Burying a greasy surface pays off only if the polar groups around it still find partners. That is the problem on this bacterial DUF4065 domain-containing protein, where hydrophobic helix faces lie among charged side chains and loop backbone. The binder is a nanobody. All structures and binding outcomes here are computed predictions, untested by experiment.

Target: MMTNLKLQKLLYYAQGFNLALFNQPLFLEEIKAWQYGPVVEEVYRTYKEYLRGPLPEPEDFNPEVMTLEERELIDEVYSVFGKYTGTILVNLTHQEKPWMDTELNQTITHELMSDYFKSQIIKD

Starting nanobody: QVQLVESGGGLVQAGGSLRLSCAASGYSRILNSMGWFRQAPGKEREGVAAMNLNDGNTLYADSVKGRFTISRDKGKNTVYLQMDSLKPEDTATYYCAANILLSLEPFASQWGQGTQVTVSS

Predicted structure:
Amino acid sequence: MMTNLKLQKLLYYAQGFNLALFNQPLFLEEIKAWQYGPVVEEVYRTYKEYLRGPLPEPEDFNPEVMTLEERELIDEVYSVFGKYTGTILVNLTHQEKPWMDTELNQTITHELMSDYFKSQIIKD
Amino acid sequence: QVQLVESGGGLVQAGGSLRLSCAASGYSRILNSMGWFRQAPGKEREGVAAMNLNDGNTLYADSVKGRFTISRDKGKNTVYLQMDSLKPEDTATYYCAANILLSLEPFASQWGQGTQVTVSS
């Protein structure tokens, strides 16, 4: 089941790996360091209005904006991280430099995310 | 999707050795670590050894340090657990796991089906 909390963590990981692999952001919305981990604040507000209901599927994107490789990355992020509960994802993000090195309620920069996630992807 | 297949389990006398293999099929740029976990009857699953596939850093449970060695064959996408000086307490089902980070905590993104190791006295 996709919750707003879990969606925010999946968006964070998708952005981080996209920056690391393709040197471009997947989306332009800012990610903030909240007490419960990284949050795409604009997206959080959108789904806050739904209250209690299940969320729609992640993203009615215009597929022409994304490359095939970017779409495959998003699918992999969903497959890998989607198996974790929101609580586990919060705990993981609390141990990662992008959140740890950003003061609460401040923007987690693309530089912090790119640096951290480049160290995390498997290299040949 | 990564799939993990363990092999090399069996029956061995105390003091003996076994080498477990974990073959990974499929590919992921995200799952950067692999490890071995074990579960004896009536006990919780516990981490034994893990390796970060990028830098080769390893972790070992205190109970196996100096006796077990994790290693990899990069060309075959295979991770090994060399188990020396085996004790009856090492008897368990051993699971291979793939993970997003180097850890002995008993959760993972992908698990194998397990292989039985039995150490007789």
């Amino acid at each position: 089941m996709m919750t707003n909390l879990k969606l925010q963590k999946l968006l964070y990981y998708a952005q981080g790996f996209n920056l690391a692999l393709f040197n471009q952001p997947l989306f332009l919305e800012e990610i903030k360091a909240w007490q419960y981990g990284p949050v795409v604040e604009e997206v959080y507000r959108t789904y806050k209005e739904y209250l209690r209901g299940p969320l729609p599927e992640p993203e009615d994107f215009n597929p022409e904006v994304m490359t095939l490789e970017e779409r495959e990355l998003i699918d992999e992020v969903y497959s890998v991280f989607g198996k974790y509960t929101g609580t586990i994802l919060v705990n993981l993000t609390h141990q990662e430099k992008p959140w740890m090195d950003t003061e609460l309620n401040q923007t987690i920069t693309h530089e912090l995310m790119s640096d951290y996630f480049k160290s995390q992807i498997i290299k040949d | 999707q990564v799939q993990l297949v363990e092999s090399g389990g069996g029956l061995v006398q105390a003091g003996g050795s076994l080498r477990l293999s974990c073959a990974a099929s499929g590919y992921s740029r995200i799952l950067n670590s692999m490890g071995w976990f074990r579960q004896a009857p009536g006990k919780e699953r516990e981490g034994v050894a893990a390796m970060n596939l990028n830098d080769g850093n390893t972790l070992y449970a205190d109970s196996v340090k100096g006796r077990f060695t994790i290693s990899r064959d990069k060309g075959k996408n295979t991770v090994y657990l060399q188990m020396d000086s085996l004790k009856p307490e090492d008897t368990a089902t051993y699971y291979c796991a793939a993970n997003i980070l180097l850890s002995l905590e008993p959760f993972a993104s992908q698990w194998g089906q397990g292989t039985q190791v039995t150490v007789s006295s």

Numbering runs sequentially along each chain, without an antibody scheme. Each mutant is built on the template, the best design so far.

The first swap is phenylalanine 107 to leucine, in CDR3, where the ring rests on target Leu92. Predicted binding comes out weaker than for the template. Leucine reaches target Tyr84, Ile88 and Leu92, but the nanobody shifts and CDR2 loses its packing on target Ile122, which may outweigh the gain.

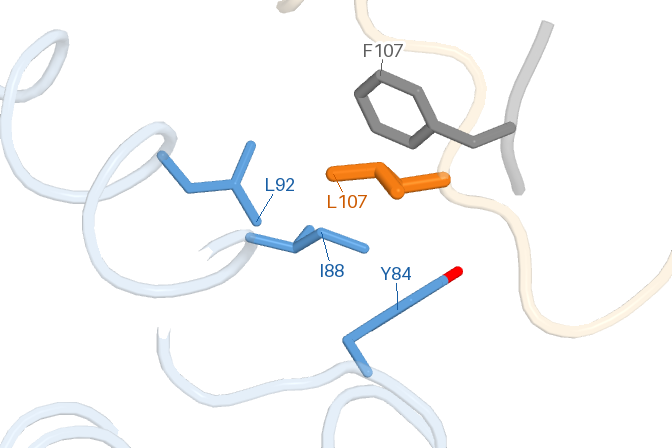
Phenylalanine 107 to leucine beside target Tyr84, Ile88 and Leu92, with the old side chain gray, the new orange and the target blue. Dashes in these pictures mark polar contacts in a single prediction; the text goes by what most predictions agree on, which may be fewer bonds.

The next mutant combines asparagine 32 to glutamine, asparagine 54 to valine and leucine 102 to tyrosine, one in each CDR. Asn32 hydrogen-bonds to target Gln120 and Asn54 to the backbone of target Ile121 and Lys123, while Leu102 has no steady partner. When these swaps are introduced, modelled binding declines. No reliable pose emerges; lost hydrogen bonds are a plausible cause, but no single swap can be blamed.

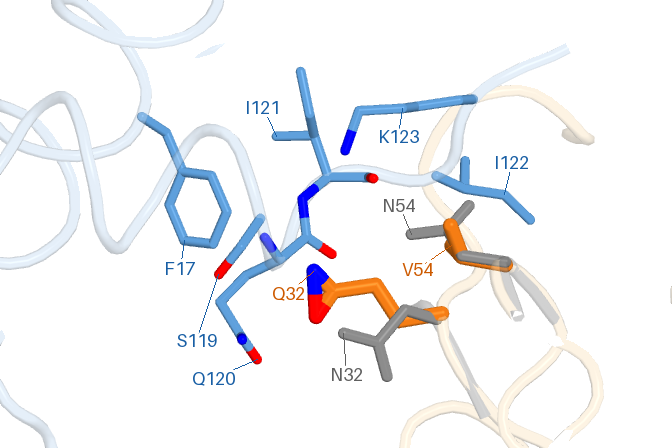
Asparagine 54 to valine and asparagine 32 to glutamine, overlaid on the template's pose near target Gln120 to Lys123.

Serine 28 to glutamine replaces a CDR1 residue that hydrogen-bonds to target Glu76. If this swap is made, binding is expected to be poorer. The complex becomes uncertain, perhaps because glutamine is too long to reproduce that bond.

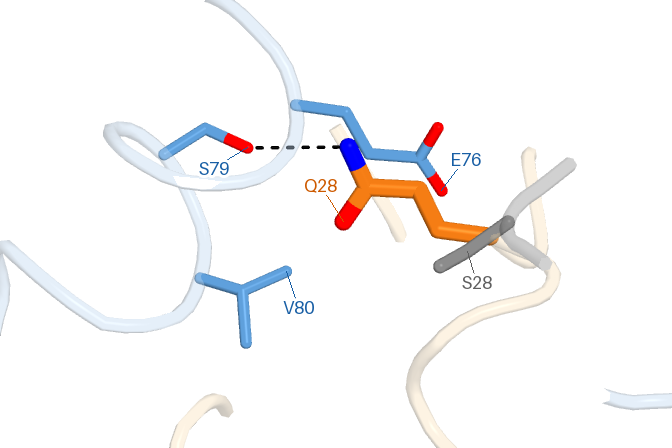
Serine 28 to glutamine near target Glu76, Ser79 and Val80.

Isoleucine 100 to valine trims a CDR3 side chain lying against target Phe81, Tyr84 and Leu92. The predicted hold is tighter, and this mutant becomes the template. Valine keeps Phe81 and Tyr84 but leaves Leu92, while binder Ser109 gains packing on target Val80 and loses a bond to Lys83. The smaller residue may let the loop settle differently in this pose.

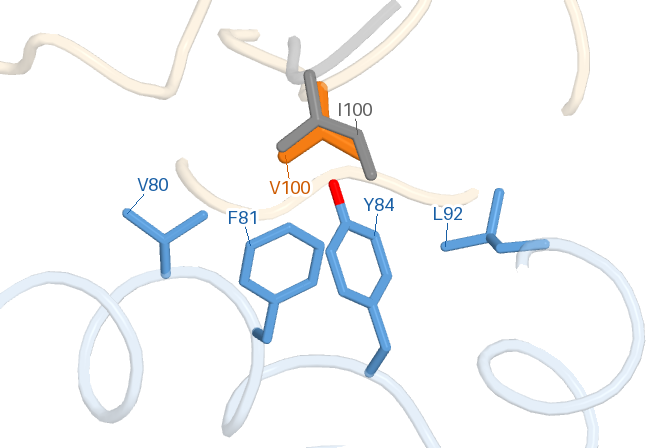
Isoleucine 100 to valine among target Val80, Phe81, Tyr84 and Leu92.

Isoleucine 30 to tyrosine alters the CDR1 residue nestled among target Phe17, Glu76, Val77, Val80 and Phe81. With tyrosine, computed binding comes out far weaker than for the template. The neighbours stay the same, so contacts alone do not explain the drop. A large, polar-tipped ring probably fits this mostly hydrophobic patch badly.

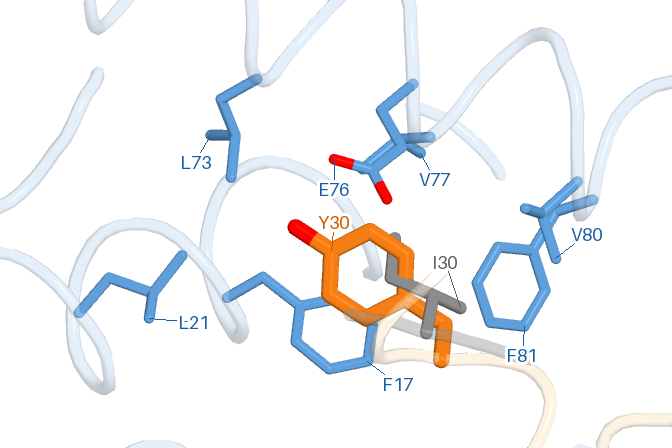
Isoleucine 30 to tyrosine among target Phe17, Glu76, Val77, Val80 and Phe81.

Serine 28 to tyrosine comes paired with arginine 29 to lysine. Both old residues engage target Glu76, Arg29 through a salt bridge; Arg29 also touches target Leu21 and pairs backbones with Ile122. When both swaps enter the template, predicted binding declines sharply. The nanobody has no dependable placement, suggesting that the pair disturbs how CDR1 sits around Glu76.

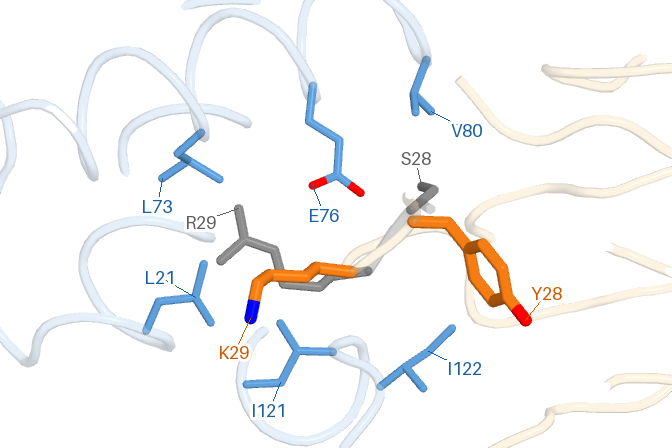
Serine 28 to tyrosine and arginine 29 to lysine near target Leu21, Glu76 and Ile122.

Leucine 31 to phenylalanine enlarges a CDR1 residue that leans on target Val80. With this swap, binding is expected to be much poorer. The ring still meets Val80, while binder Ser109 trades packing on target Tyr84 for hydrogen bonds. The extra bulk may nudge the interface, though these small changes hardly explain so large a loss.

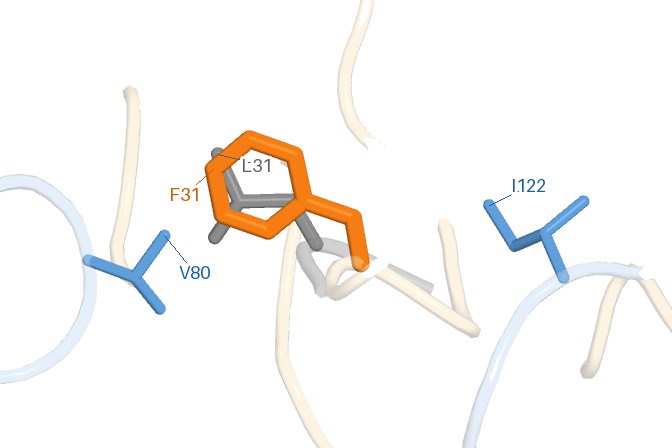
Leucine 31 to phenylalanine beside target Val80 and Ile122.

Tyrosine 27 to leucine and asparagine 32 to isoleucine arrive together in CDR1. Tyr27 only grazes target Glu76 and Asp124, and Asn32 bonds to the backbone of target Gln120. The modelled hold is tighter, and both swaps join the template. Leu27 has no steady partner, whereas Ile32 lies along target Gln120, Ile121 and Ile122. That added packing may help, although the two swaps cannot be separated.

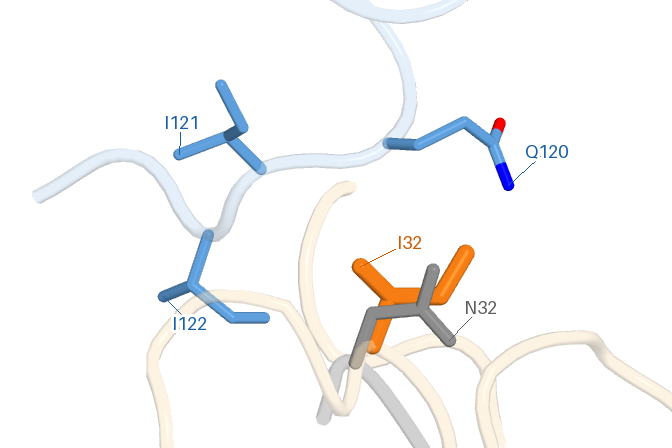
Asparagine 32 to isoleucine beside target Gln120, Ile121 and Ile122.

Another mutant carries arginine 29 to histidine, serine 33 to proline and leucine 102 to glycine. Of these, only Arg29 steadily touches the target, at Leu21, Glu76, Ile121 and Ile122. Predicted binding comes out stronger, and all three swaps are carried forward. His29 gives up the salt bridge but packs against Leu21 and Glu76 and keeps the backbone bonds to Glu76 and Ile122.

The pose also shifts. Binder Leu27 now reaches target Glu76 and Val80, binder Leu31 lies along target Gln120 to Ile122, and binder Ile32 faces Val80. Pro33 and Gly102 make no steady contact, but proline restricts a backbone and glycine frees it, so loop shape may contribute.

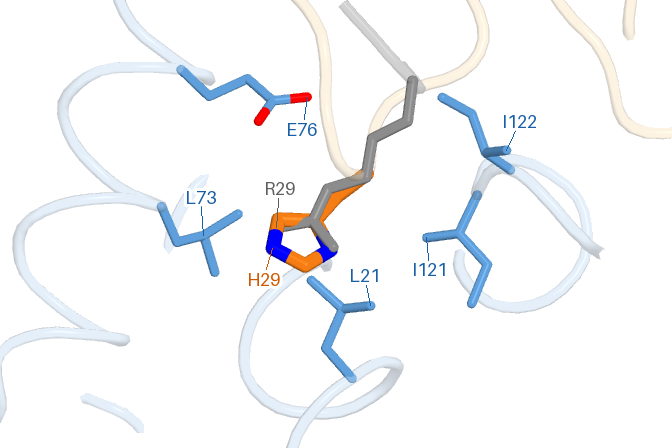
Arginine 29 to histidine near target Leu21, Glu76, Ile121 and Ile122.

Valine 100 to isoleucine is now combined with phenylalanine 107 to leucine. Val100 sits against target Tyr84 and Leu92, and Phe107 no longer has a steady partner. When these swaps are introduced, computed binding holds steady, and the template stays. Ile100 touches the same pair and Leu107 remains free, so the swaps seem to change little in this pose.

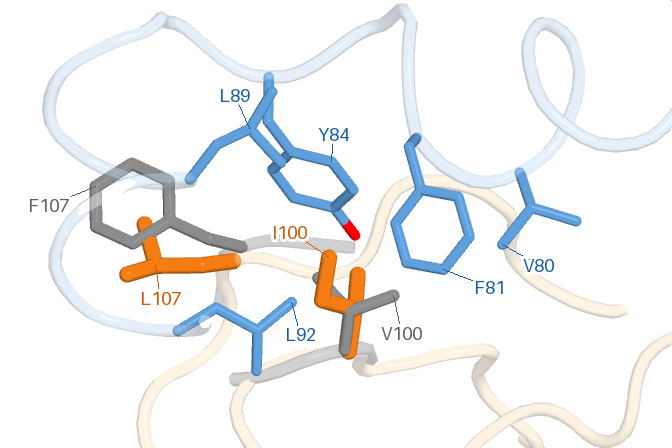
Valine 100 to isoleucine and phenylalanine 107 to leucine near target Phe81, Tyr84 and Leu92.

Isoleucine 30 to serine puts a small polar group where the binder meets target Phe17, Glu76, Val77 and Val80. If this swap is made, binding is expected to be far poorer. No convincing pose remains, presumably because serine cannot cover the hydrophobic surface that isoleucine buries.

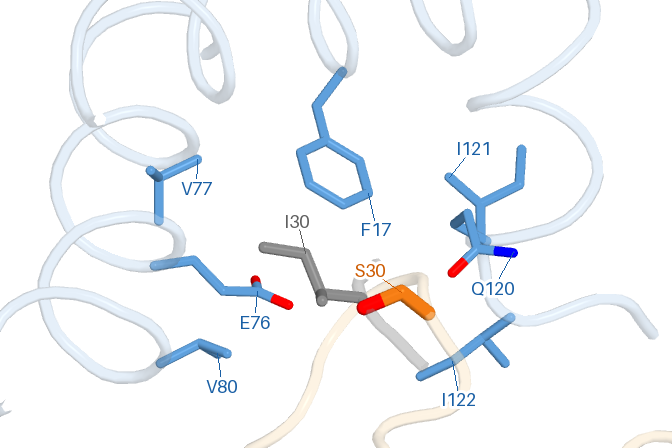
Isoleucine 30 to serine, overlaid on the template's pose near target Phe17, Glu76, Val77 and Val80.

Aspartate 55 to asparagine, in CDR2, accompanies phenylalanine 107 to leucine; neither old residue steadily touches the target. The predicted hold is neither tighter nor looser, and the template is kept. The new residues also stay clear, which probably explains the indifference.

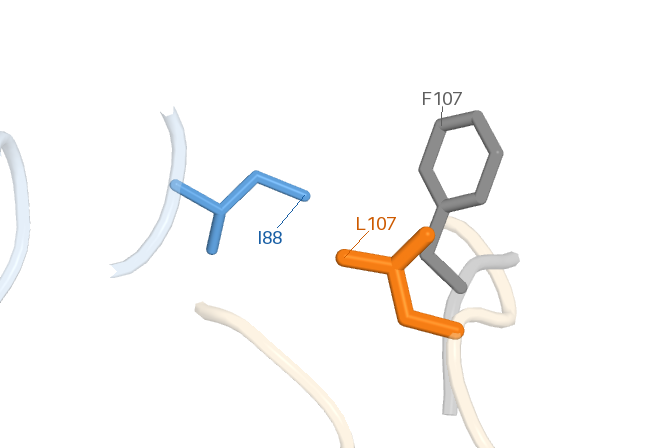
Phenylalanine 107 to leucine with target Ile88.

Leucine 27 to tyrosine and valine 100 to asparagine affect two patches: Leu27 touches target Glu76 and Val80, and Val100 touches target Tyr84 and Leu92. With both swaps, modelled binding comes out weaker than for the template. Tyr27 keeps its position's partners, but Asn100 loses its own. An amide probably suits that hydrophobic spot poorly, though tyrosine may share the blame.

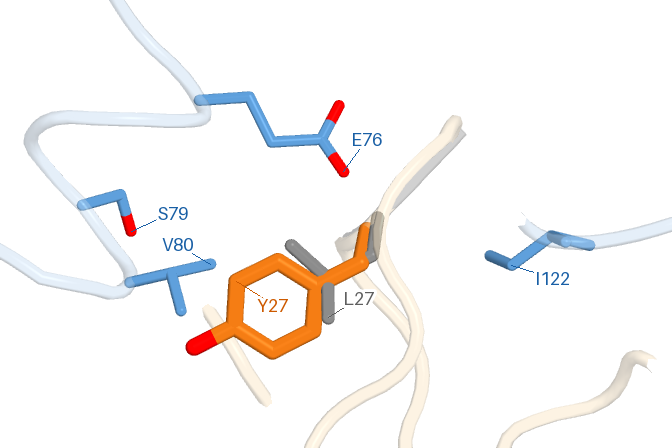
Leucine 27 to tyrosine near target Glu76, Ser79 and Val80.

Isoleucine 30 to phenylalanine comes with leucine 53 to phenylalanine in CDR2 and leucine 101 to isoleucine in CDR3. Ile30 occupies the patch around target Phe17, Leu53 brushes target Gln120, and Leu101 skims target Ile88 and Leu92. When all three are introduced, predicted binding declines steeply. Phe30 adds target Leu73 to its neighbours, Phe53 stays marginal, and Ile101 settles on Ile88. Crowding at position 30 would agree with the tyrosine result there, but this mutant does not isolate it.

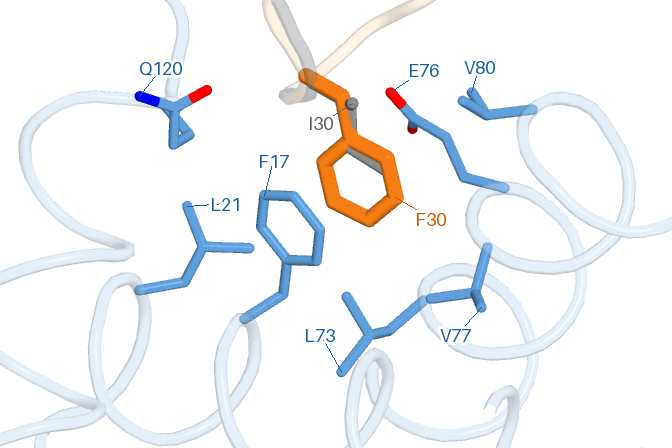
Isoleucine 30 to phenylalanine among target Phe17, Leu73, Glu76, Val77 and Val80.

Leucine 27 to tyrosine, histidine 29 to arginine and valine 100 to isoleucine restore three starting residues. On the target, the outgoing leucine touches Glu76 and Val80, the histidine Leu21, Glu76 and Ile122, and the valine Tyr84 and Leu92. Binding is expected to be much poorer. Arg29 regains its salt bridge, but Tyr27 disengages, Ile100 only grazes Tyr84, and binder Ser28 and Ile30 lose their backbone bonds to Glu76. The charge pair apparently cannot repay those losses.

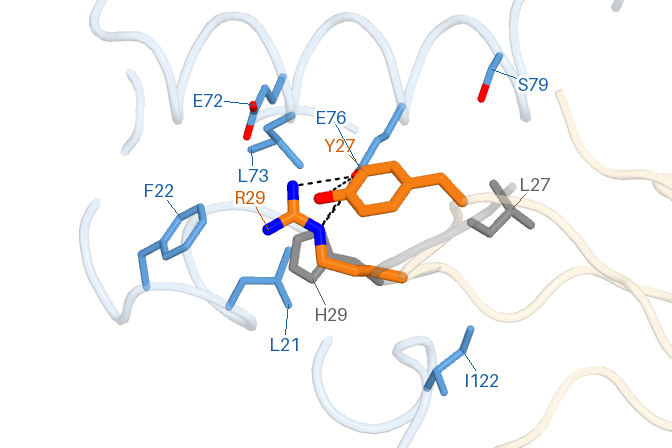
Histidine 29 to arginine and leucine 27 to tyrosine near target Leu21, Glu76 and Ile122.

The best design overall therefore carries Leu27, His29, Ile32, Pro33, Val100 and Gly102. It has a confidently modelled interface and is predicted to bind far better than the starting nanobody.

Final nanobody: QVQLVESGGGLVQAGGSLRLSCAASGLSHILIPMGWFRQAPGKEREGVAAMNLNDGNTLYADSVKGRFTISRDKGKNTVYLQMDSLKPEDTATYYCAANVLGSLEPFASQWGQGTQVTVSS

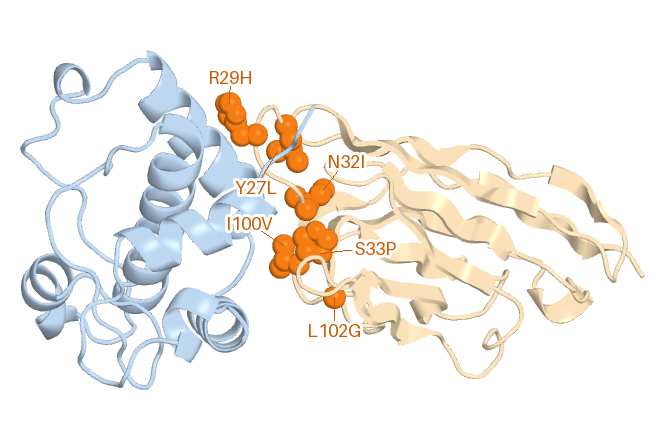
The final complex, with the target pale blue, the binder pale orange and side chains that differ from the start as orange spheres.

The predictions favor a binder anchored by CDR1, with a medium-sized aliphatic residue, Ile30, against target Phe17, Val77 and Val80. Around it, a small Ser28 and His29 join in backbone bonds to target Glu76, while Leu27, Leu31 and Ile32 supply aliphatic packing. Backbone pairing with target Gln120 and Ile122, and hydrogen bonds from binder Asn54, satisfy the polar edge. In CDR3, the predictions favor a compact hydrophobic residue at 100 against target Tyr84 and Leu92, with binder Ser109 and Gln110 bonding to target Lys83.

They disfavor aromatic rings at binder positions 30 and 31, serine at 30, longer side chains at 28 and, less certainly, a polar residue at 100. On this target, an extra contact or salt bridge seems worth little if it disturbs the fit of the loops.